Target, an EthD domain-containing protein from Actinomycetes: MSEPNSAKPGVFLVRAEVRDDLRDDFDHWYETDHLPLVIKTLGATSGRRYWSVTNPGVHFAEYEFDDLDSLVEVVGSPRLQPLLDEFDSRWPDGVVRTREILEAAGAGR

Starting antibody Fv: VH: QVQLQESGPGLVAPSQSLSITCTVSGFSLTDYDVNWVRQPPGKGLEWLGMIDTKGDAAYNSALKSRLSISKDNSKSQVFLKMNSLHTDDTARYYCARQEKRLFDYWGQGTTLTVSS VL: DIVLTQSPASLSASVGETVTITCRASGNVNKYLAWYQQKQGKSPQLLVYSASNLADGVPSRFSGSGSGTQYSLKINSLQPEDFGSYYCQHSIMRPPTFGGGTKLEIK

Computed backbone of the complex, before any changes:
Amino acid sequence: MSEPNSAKPGVFLVRAEVRDDLRDDFDHWYETDHLPLVIKTLGATSGRRYWSVTNPGVHFAEYEFDDLDSLVEVVGSPRLQPLLDEFDSRWPDGVVRTREILEAAGAGR
Amino acid sequence: QVQLQESGPGLVAPSQSLSITCTVSGFSLTDYDVNWVRQPPGKGLEWLGMIDTKGDAAYNSALKSRLSISKDNSKSQVFLKMNSLHTDDTARYYCARQEKRLFDYWGQGTTLTVSS
Amino acid sequence: DIVLTQSPASLSASVGETVTITCRASGNVNKYLAWYQQKQGKSPQLLVYSASNLADGVPSRFSGSGSGTQYSLKINSLQPEDFGSYYCQHSIMRPPTFGGGTKLEIK
């Protein structure tokens, strides 16, 4: 069977709206525990995190993969579920998130 | 030569449990993931869950509290267990082999009727 | 969850006609889309993968196309064995949901 269109890098993007009183704990936890865990568990090549300046309390995490197929394979597998469970257990309320699967479209300066 | 065959109880009362076995041949369960899909009479296909080559399972979130998927590699069998059956669970249940993310071989399906 | 909407839900056609079935996704599935054929009383069989690639043994009168959220299955010169139901399925993310199906009947 032929492989799907797998030549382009993929990015797993997680947007979280974090309640104001949870922000410091969320920030520390994400840096020290969650970001490294997600990178290792999903096999991402890198990860970066951001706090939105214009929308306070909004956090972004980006996880880069060598190609879109690798990303799609791993987020569709059972490997993602323990990460979701750990997140939901740690933050049972006060954090709402959405996820995006992105394909590289180009780069510039 | 790739074959999958489902076997199950046929008729079960509400509130009881279902156990369906998928017996595979022509491939190893250490090489391919297996998925479960059901089809109510006259309706479409609903993905139930899957088990990967390492034995880890993932489930349809709407049914997760009632589903368990396991396998025995040495017997070439995958097991679907569903608890607390409702009449809405009446359907034909299929197992399918996954190559990449494609369901390339399906069993013939086994019919479960949930009736009091 | 990504919802797949197939059109039409049912279709009557004669042997020799050309038909097109569509599948619209509620989000970009980026050609991670397959088509399955299910003949009456039988299990589904893989027909098309990656939007446009024919599975082994599938006649060339079938063709898949599309990108993004819009996909089509075309059957040229219908044969008696082509009548049955057709389902699209995405695999871009979990759950890999199916379309509601299109029943193709002989006229």

The site centered on a helical stretch of the target, where Leu68, Val72, Pro78 and Leu80 offered nonpolar surface among the acidic Asp69, Glu73 and Asp85. Nearby strands contributed Arg99, Ile101 and Glu103. Antibody residues are marked VH or VL, and unmarked residues belong to the target; numbering is sequential along each chain.

Binding was never measured, and every structure and outcome here came from computational prediction. Each mutant was compared with the incumbent, the best design up to that point.

## Mutant 1: VH D56I/A57F/R101Y, VL Y32W

Predicted affinity decreased sharply with VH D56I/A57F/R101Y and VL Y32W. In the starting design, VH Asp56 lay against Pro78, VH Arg101 formed a salt bridge with Glu73, and VL Tyr32 hydrogen-bonded to Asp69. The substitutions removed the groups behind both polar interactions, but the mutant could not be placed reliably on the target, and no single cause could be assigned.

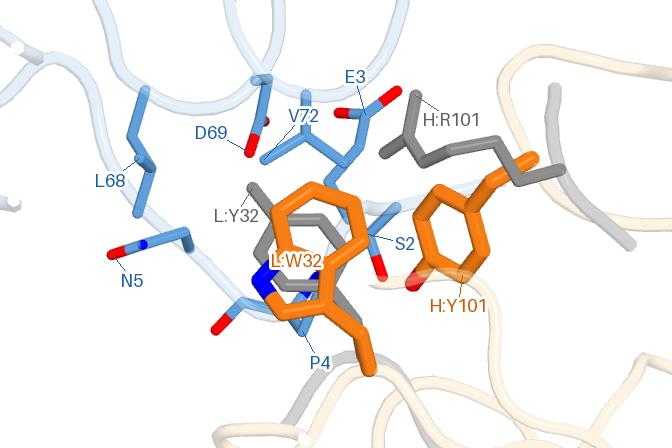
VL Y32W and VH R101Y near Leu68, Asp69 and Val72, with old side chains gray, new ones orange and target residues blue. Dashes in these pictures mark polar contacts in a single prediction; some don't hold up in repeat predictions, and the text doesn't count them.

## Mutant 2: VL N30K

VL N30K left predicted affinity essentially unchanged. The asparagine in CDR-L1 had only grazed Leu68 and Glu103, whereas the longer, positive lysine rested on Leu68 and formed a salt bridge with Glu103. Meanwhile VL Tyr49 lost its packing against Met1 and Ser2, which may have offset the gain. The starting design remained the incumbent.

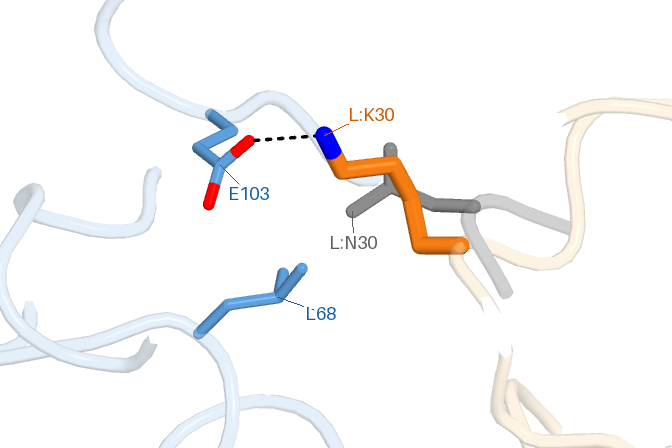
VL N30K beside Leu68 and Glu103.

## Mutant 3: VL R94K

The CDR-L3 substitution VL R94K was computed to be unfavorable and was dropped. Arginine had hydrogen-bonded to Gln81 and the backbone of Ser77; lysine merely brushed this region, and VL Met93 lost its packing on Ile101. Positive charge alone was apparently no substitute for the contacts of the guanidinium group.

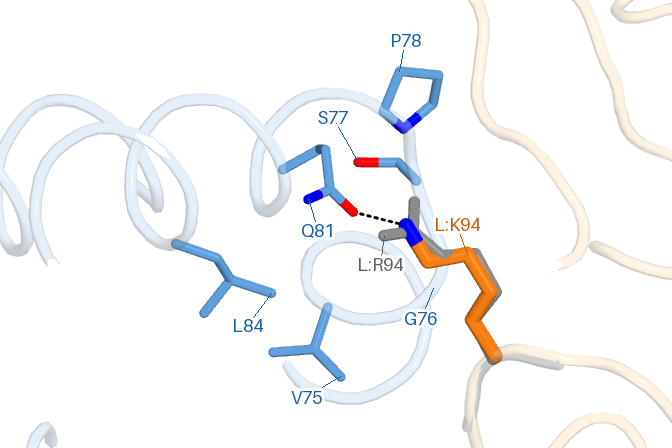
VL R94K with Gly76, Ser77 and Gln81.

## Mutant 4: VH A58L

With VH A58L the modelled interface improved, and this mutant became the incumbent. The alanine in CDR-H2 had sat against Pro78, while leucine reached across Gly76, Ser77, Pro78 and Gln81, touching each only lightly. VL Met93 lost its packing on Ile101. A larger nonpolar side chain may have suited this surface, although the contacts did not clearly explain the gain.

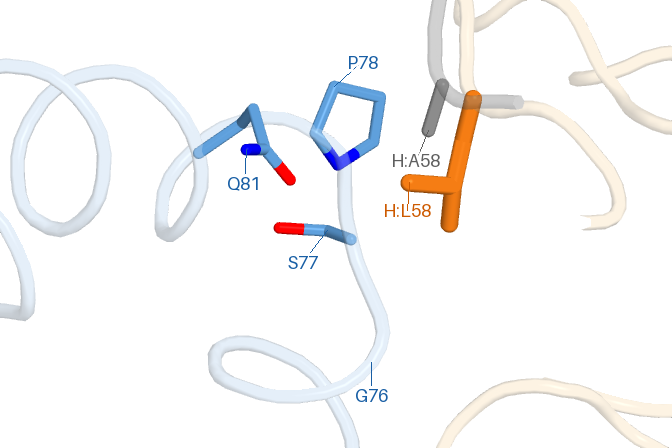
VH A58L next to Gly76, Ser77, Pro78 and Gln81.

## Mutant 5: VL Y32W

On its own, VL Y32W caused a large decrease in predicted affinity. The tyrosine in CDR-L1 had covered Leu68 and Val72 while hydrogen-bonding to Asp69. With tryptophan, no dependable complex was predicted. Its larger ring and missing hydroxyl may have been hard to accommodate in this particular incumbent, which was retained.

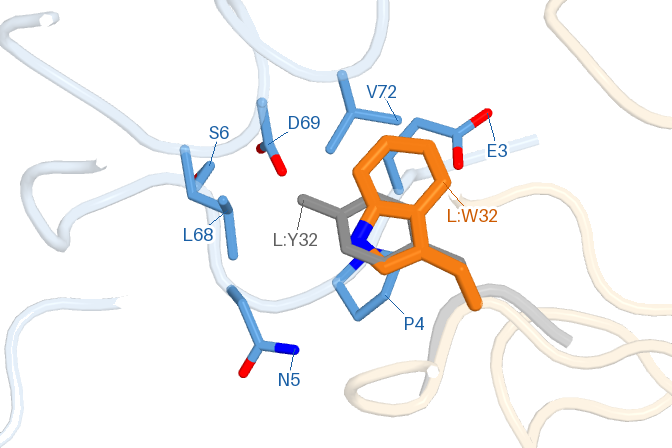
VL Y32W near Leu68, Asp69, Val72 and the target's N-terminal segment.

## Mutant 6: VH D52I/A57W/L58Q, VL S50R

The modelled interface deteriorated severely under VH D52I/A57W/L58Q plus VL S50R, so none was kept. VH Asp52 had rested on Pro78, with VH Ala57 and VH Leu58 grazing it, and VL Ser50 had hydrogen-bonded to Glu3. The mutant's position was too uncertain to read new contacts. Disturbing three residues around one proline was a plausible but unproven cause.

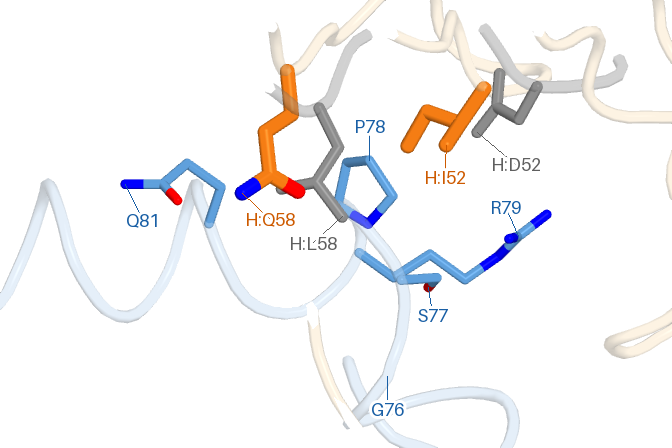
VH L58Q and VH D52I around Ser77, Pro78 and Gln81.

## Mutant 7: VH D56T, VL Y32R/R94L

Combining VH D56T with VL Y32R/R94L was computed to be strongly unfavorable, and the incumbent stood. The replaced side chains had supplied packing on Pro78 (VH Asp56), contacts with Leu68, Asp69 and Val72 (VL Tyr32), and a hydrogen bond to Gln81 (VL Arg94). No trustworthy arrangement emerged. Arginine may have been a poor replacement for an aromatic ring over nonpolar surface, but its effect was not isolated.

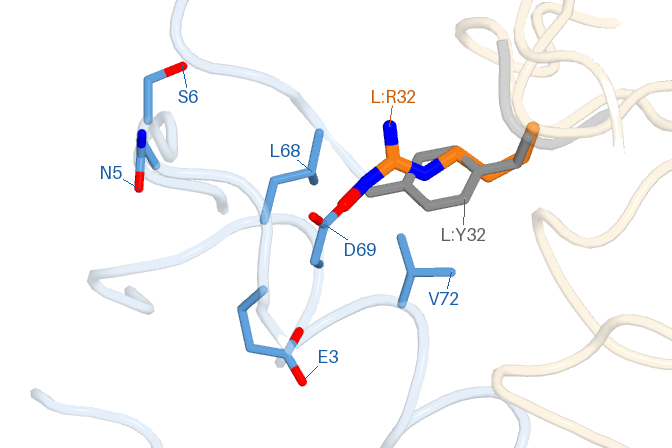
VL Y32R with Leu68, Asp69 and Val72.

## Mutant 8: VH K54E, VL N30K/R94I

Predicted affinity increased with VH K54E and VL N30K/R94I, and all three were carried forward. VL Ile94 exchanged the arginine's hydrogen bond to Gln81 for packing against Gly76 and Leu80, while VL Lys30 again engaged Leu68 and Glu103. VH position 54 had no lasting target contact before or after.

Nearby, VH Leu58 settled against Gly76 and Gln81, and the backbone of VH Tyr59 gained a hydrogen bond to Gln81. Removing the arginine may have freed Gln81 to engage VH. VL N30K had been neutral alone, but the credit within this combination could not be divided.

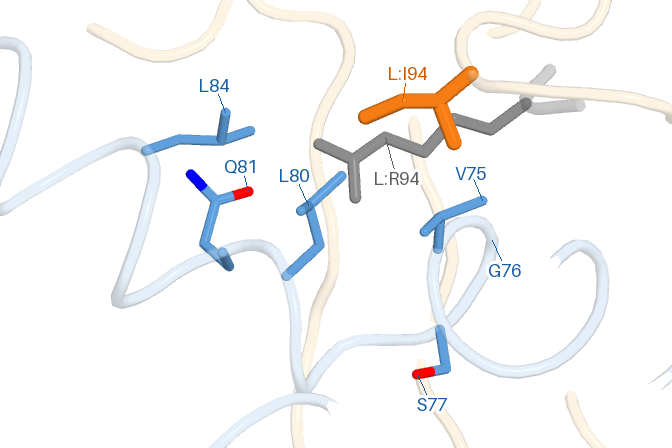
VL R94I among Gly76, Leu80 and Gln81.

## Mutant 9: VL Y32W

Introduced into the new incumbent, VL Y32W made no appreciable difference to predicted affinity and was not adopted. Tryptophan preserved the contacts with Leu68 and Val72 and replaced the hydrogen bond to Asp69 with packing. The contrast with mutant 5 suggested that the three intervening substitutions had made the interface more tolerant: the effect of a substitution depended on its background.

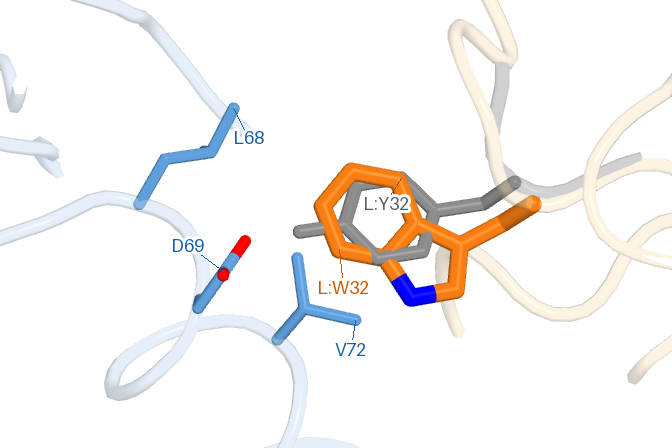
VL Y32W against Leu68, Asp69 and Val72.

## Mutant 10: VL L33F

VL L33F was computed to be favorable and joined the incumbent. Neither leucine nor phenylalanine made persistent contact with the target, so direct interactions offered no explanation. The larger side chain might have adjusted the support of CDR-L1, which carried VL Lys30 and VL Tyr32.

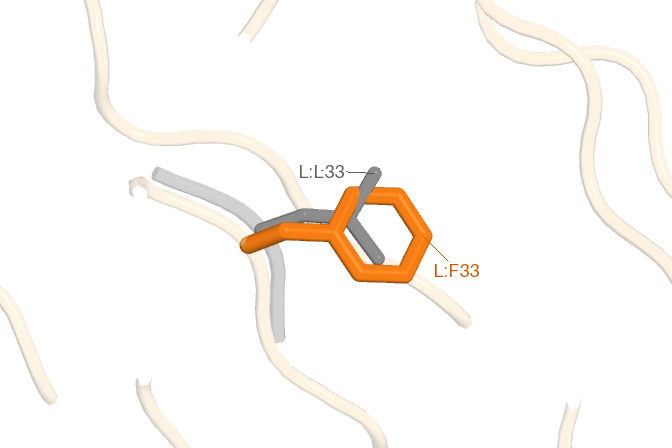
VL L33F, with no target residue close enough to be drawn.

## Mutant 11: VH L102S/F103Y, VL Y32W/N53S

VH L102S/F103Y together with VL Y32W/N53S improved the modelled interface, giving a new incumbent. Of these positions, only VL 32 consistently touched the target, where tryptophan again traded the tyrosine's hydrogen bond for packing across Leu68, Asp69 and Val72. VH Arg101 regained the salt bridge to Glu73 seen at the start, while VL Ile94 lost its packing on Gly76. The neighboring CDR-H3 substitutions may have repositioned VH Arg101, though neither was tested alone.

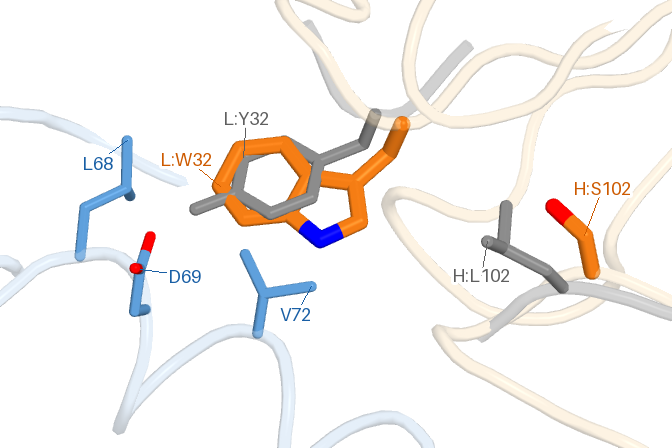
VL Y32W and VH L102S, shown with Leu68, Asp69 and Val72.

## Mutant 12: VH D52Y

A steep decrease in predicted affinity followed VH D52Y, which was discarded. Aspartate had fitted against Pro78, whereas the tyrosine mutant had no well-defined placement. Because the aspartate had formed no salt bridge with the target, crowding by the ring or a change in CDR-H2 shape seemed the likelier explanations.

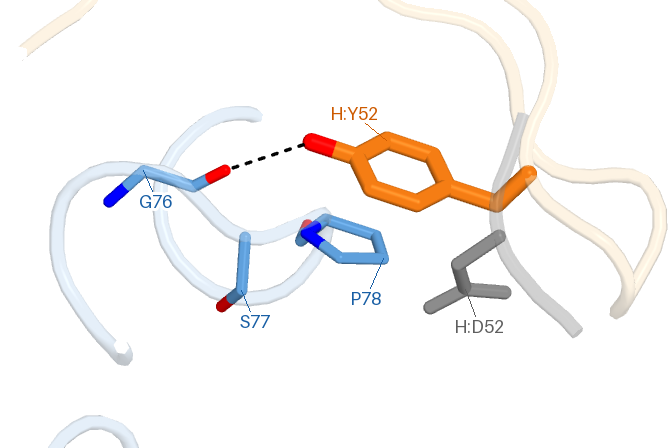
VH D52Y beside Gly76, Ser77 and Pro78.

## Mutant 13: VH A57S

VH A57S was computed to be roughly neutral, and alanine stayed. Both small residues only skimmed Pro78 and Gln81, and the added hydroxyl found no hydrogen-bond partner on the target. This side chain appeared to be peripheral to the interface.

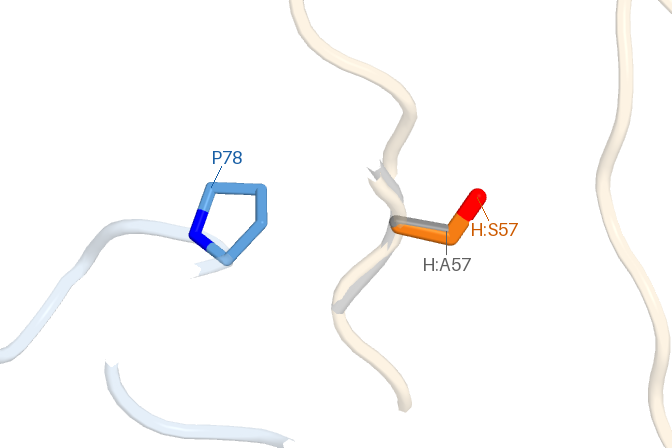
VH A57S near Pro78.

## Mutant 14: VH D56E/L58D, VL S91R/I92V

With VH D56E/L58D and VL S91R/I92V, the modelled interface deteriorated greatly and the incumbent held. VH Leu58 had covered Gly76, Ser77, Pro78 and Gln81, and VH Asp56 had also met Pro78. VL Ile92 had pressed against Val72, which VL Ser91 just reached. The mutant yielded no reliable complex. Burying a carboxylate in place of leucine could have been costly, as could fitting an arginine in place of serine.

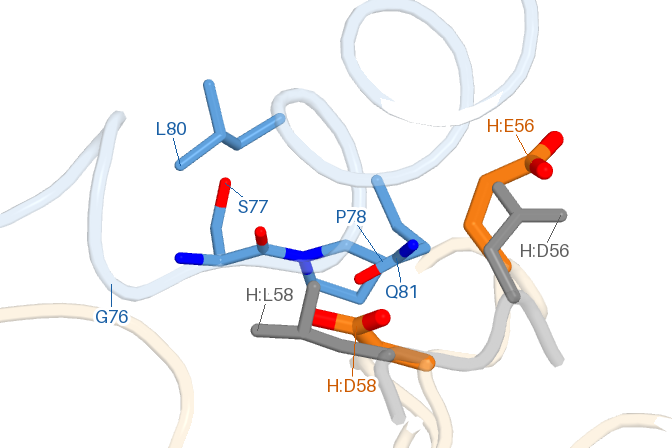
VH L58D and VH D56E near Gly76, Pro78 and Gln81.

## Mutant 15: VH D52R/A57R/L58T, VL S91D

VH D52R/A57R/L58T with VL S91D decreased predicted affinity by a wide margin and was rejected. VH Arg52 kept the Pro78 contact but brought positive charge close to Arg79. VH Thr58 hydrogen-bonded to Gln81 yet gave up the leucine's coverage of Gly76 and Ser77, while VH Arg57 and VL Asp91 remained marginal.

VH Tyr59 and VH Lys64 also lost their contacts with Gln81. Repulsion and these losses probably outweighed new hydrogen bonds from VH Arg101 and VL Ile94 to the target backbone at Gly76 and Val75, respectively.

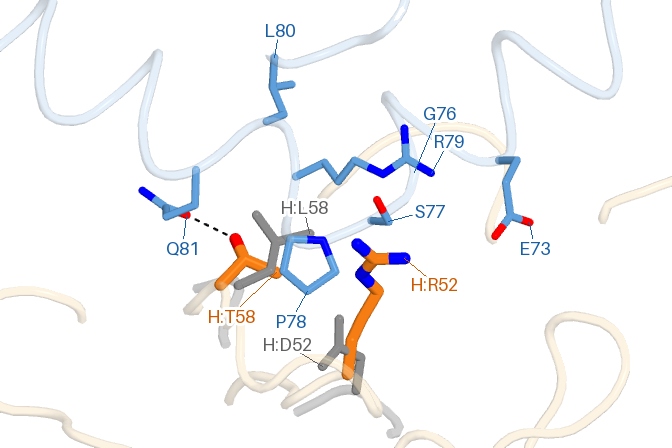
VH L58T and VH D52R with Pro78, Arg79 and Gln81.

## What the predictions favored

The best design was mutant 11, whose predicted affinity had increased greatly over the start and whose interface was modelled with confidence. It carried VH K54E/A58L/L102S/F103Y and VL N30K/Y32W/L33F/N53S/R94I.

Final sequence: VH: QVQLQESGPGLVAPSQSLSITCTVSGFSLTDYDVNWVRQPPGKGLEWLGMIDTEGDALYNSALKSRLSISKDNSKSQVFLKMNSLHTDDTARYYCARQEKRSYDYWGQGTTLTVSS VL: DIVLTQSPASLSASVGETVTITCRASGNVKKWFAWYQQKQGKSPQLLVYSASSLADGVPSRFSGSGSGTQYSLKINSLQPEDFGSYYCQHSIMIPPTFGGGTKLEIK

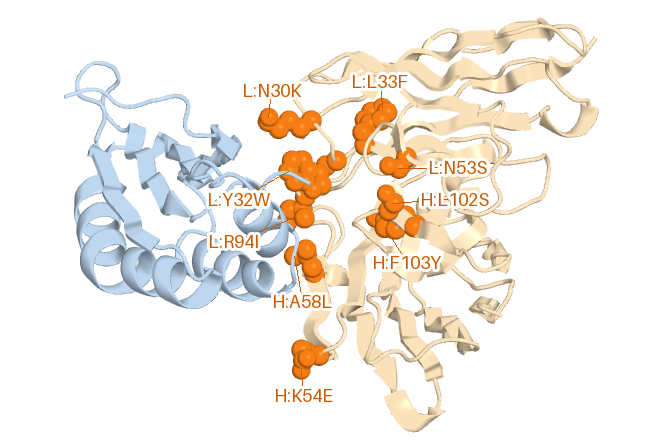
The final complex, with the target pale blue, the binder pale orange and side chains that differ from the start as orange spheres.

The predictions favored a close CDR-H2 fit around Pro78, with compact VH Asp52 and VH Asp56, nonpolar VH Met50 and VH Leu58, and the VH Tyr59 backbone bonded to Gln81. Leu68 and Val72 were covered by an aromatic residue at VL 32, with tryptophan tolerated only in later backgrounds. Nonpolar VL Ile92, VL Met93 and VL Ile94 met Val72, Ile101 and Leu80, respectively, and VL Phe33 helped without steady target contact. Around this packing, positive side chains matched the target's acids: VH Lys64 with Asp85, VH Arg101 with Glu73, VL Lys30 with Glu103, and VL Lys31 with Asp69.

The predictions disfavored a bulky tyrosine at VH 52 and lysine in place of arginine at VL 94. With less certainty, since the evidence came from combined substitutions, they also argued against polar residues at VH 58, arginine at VL 32, and positive charge beside Arg79.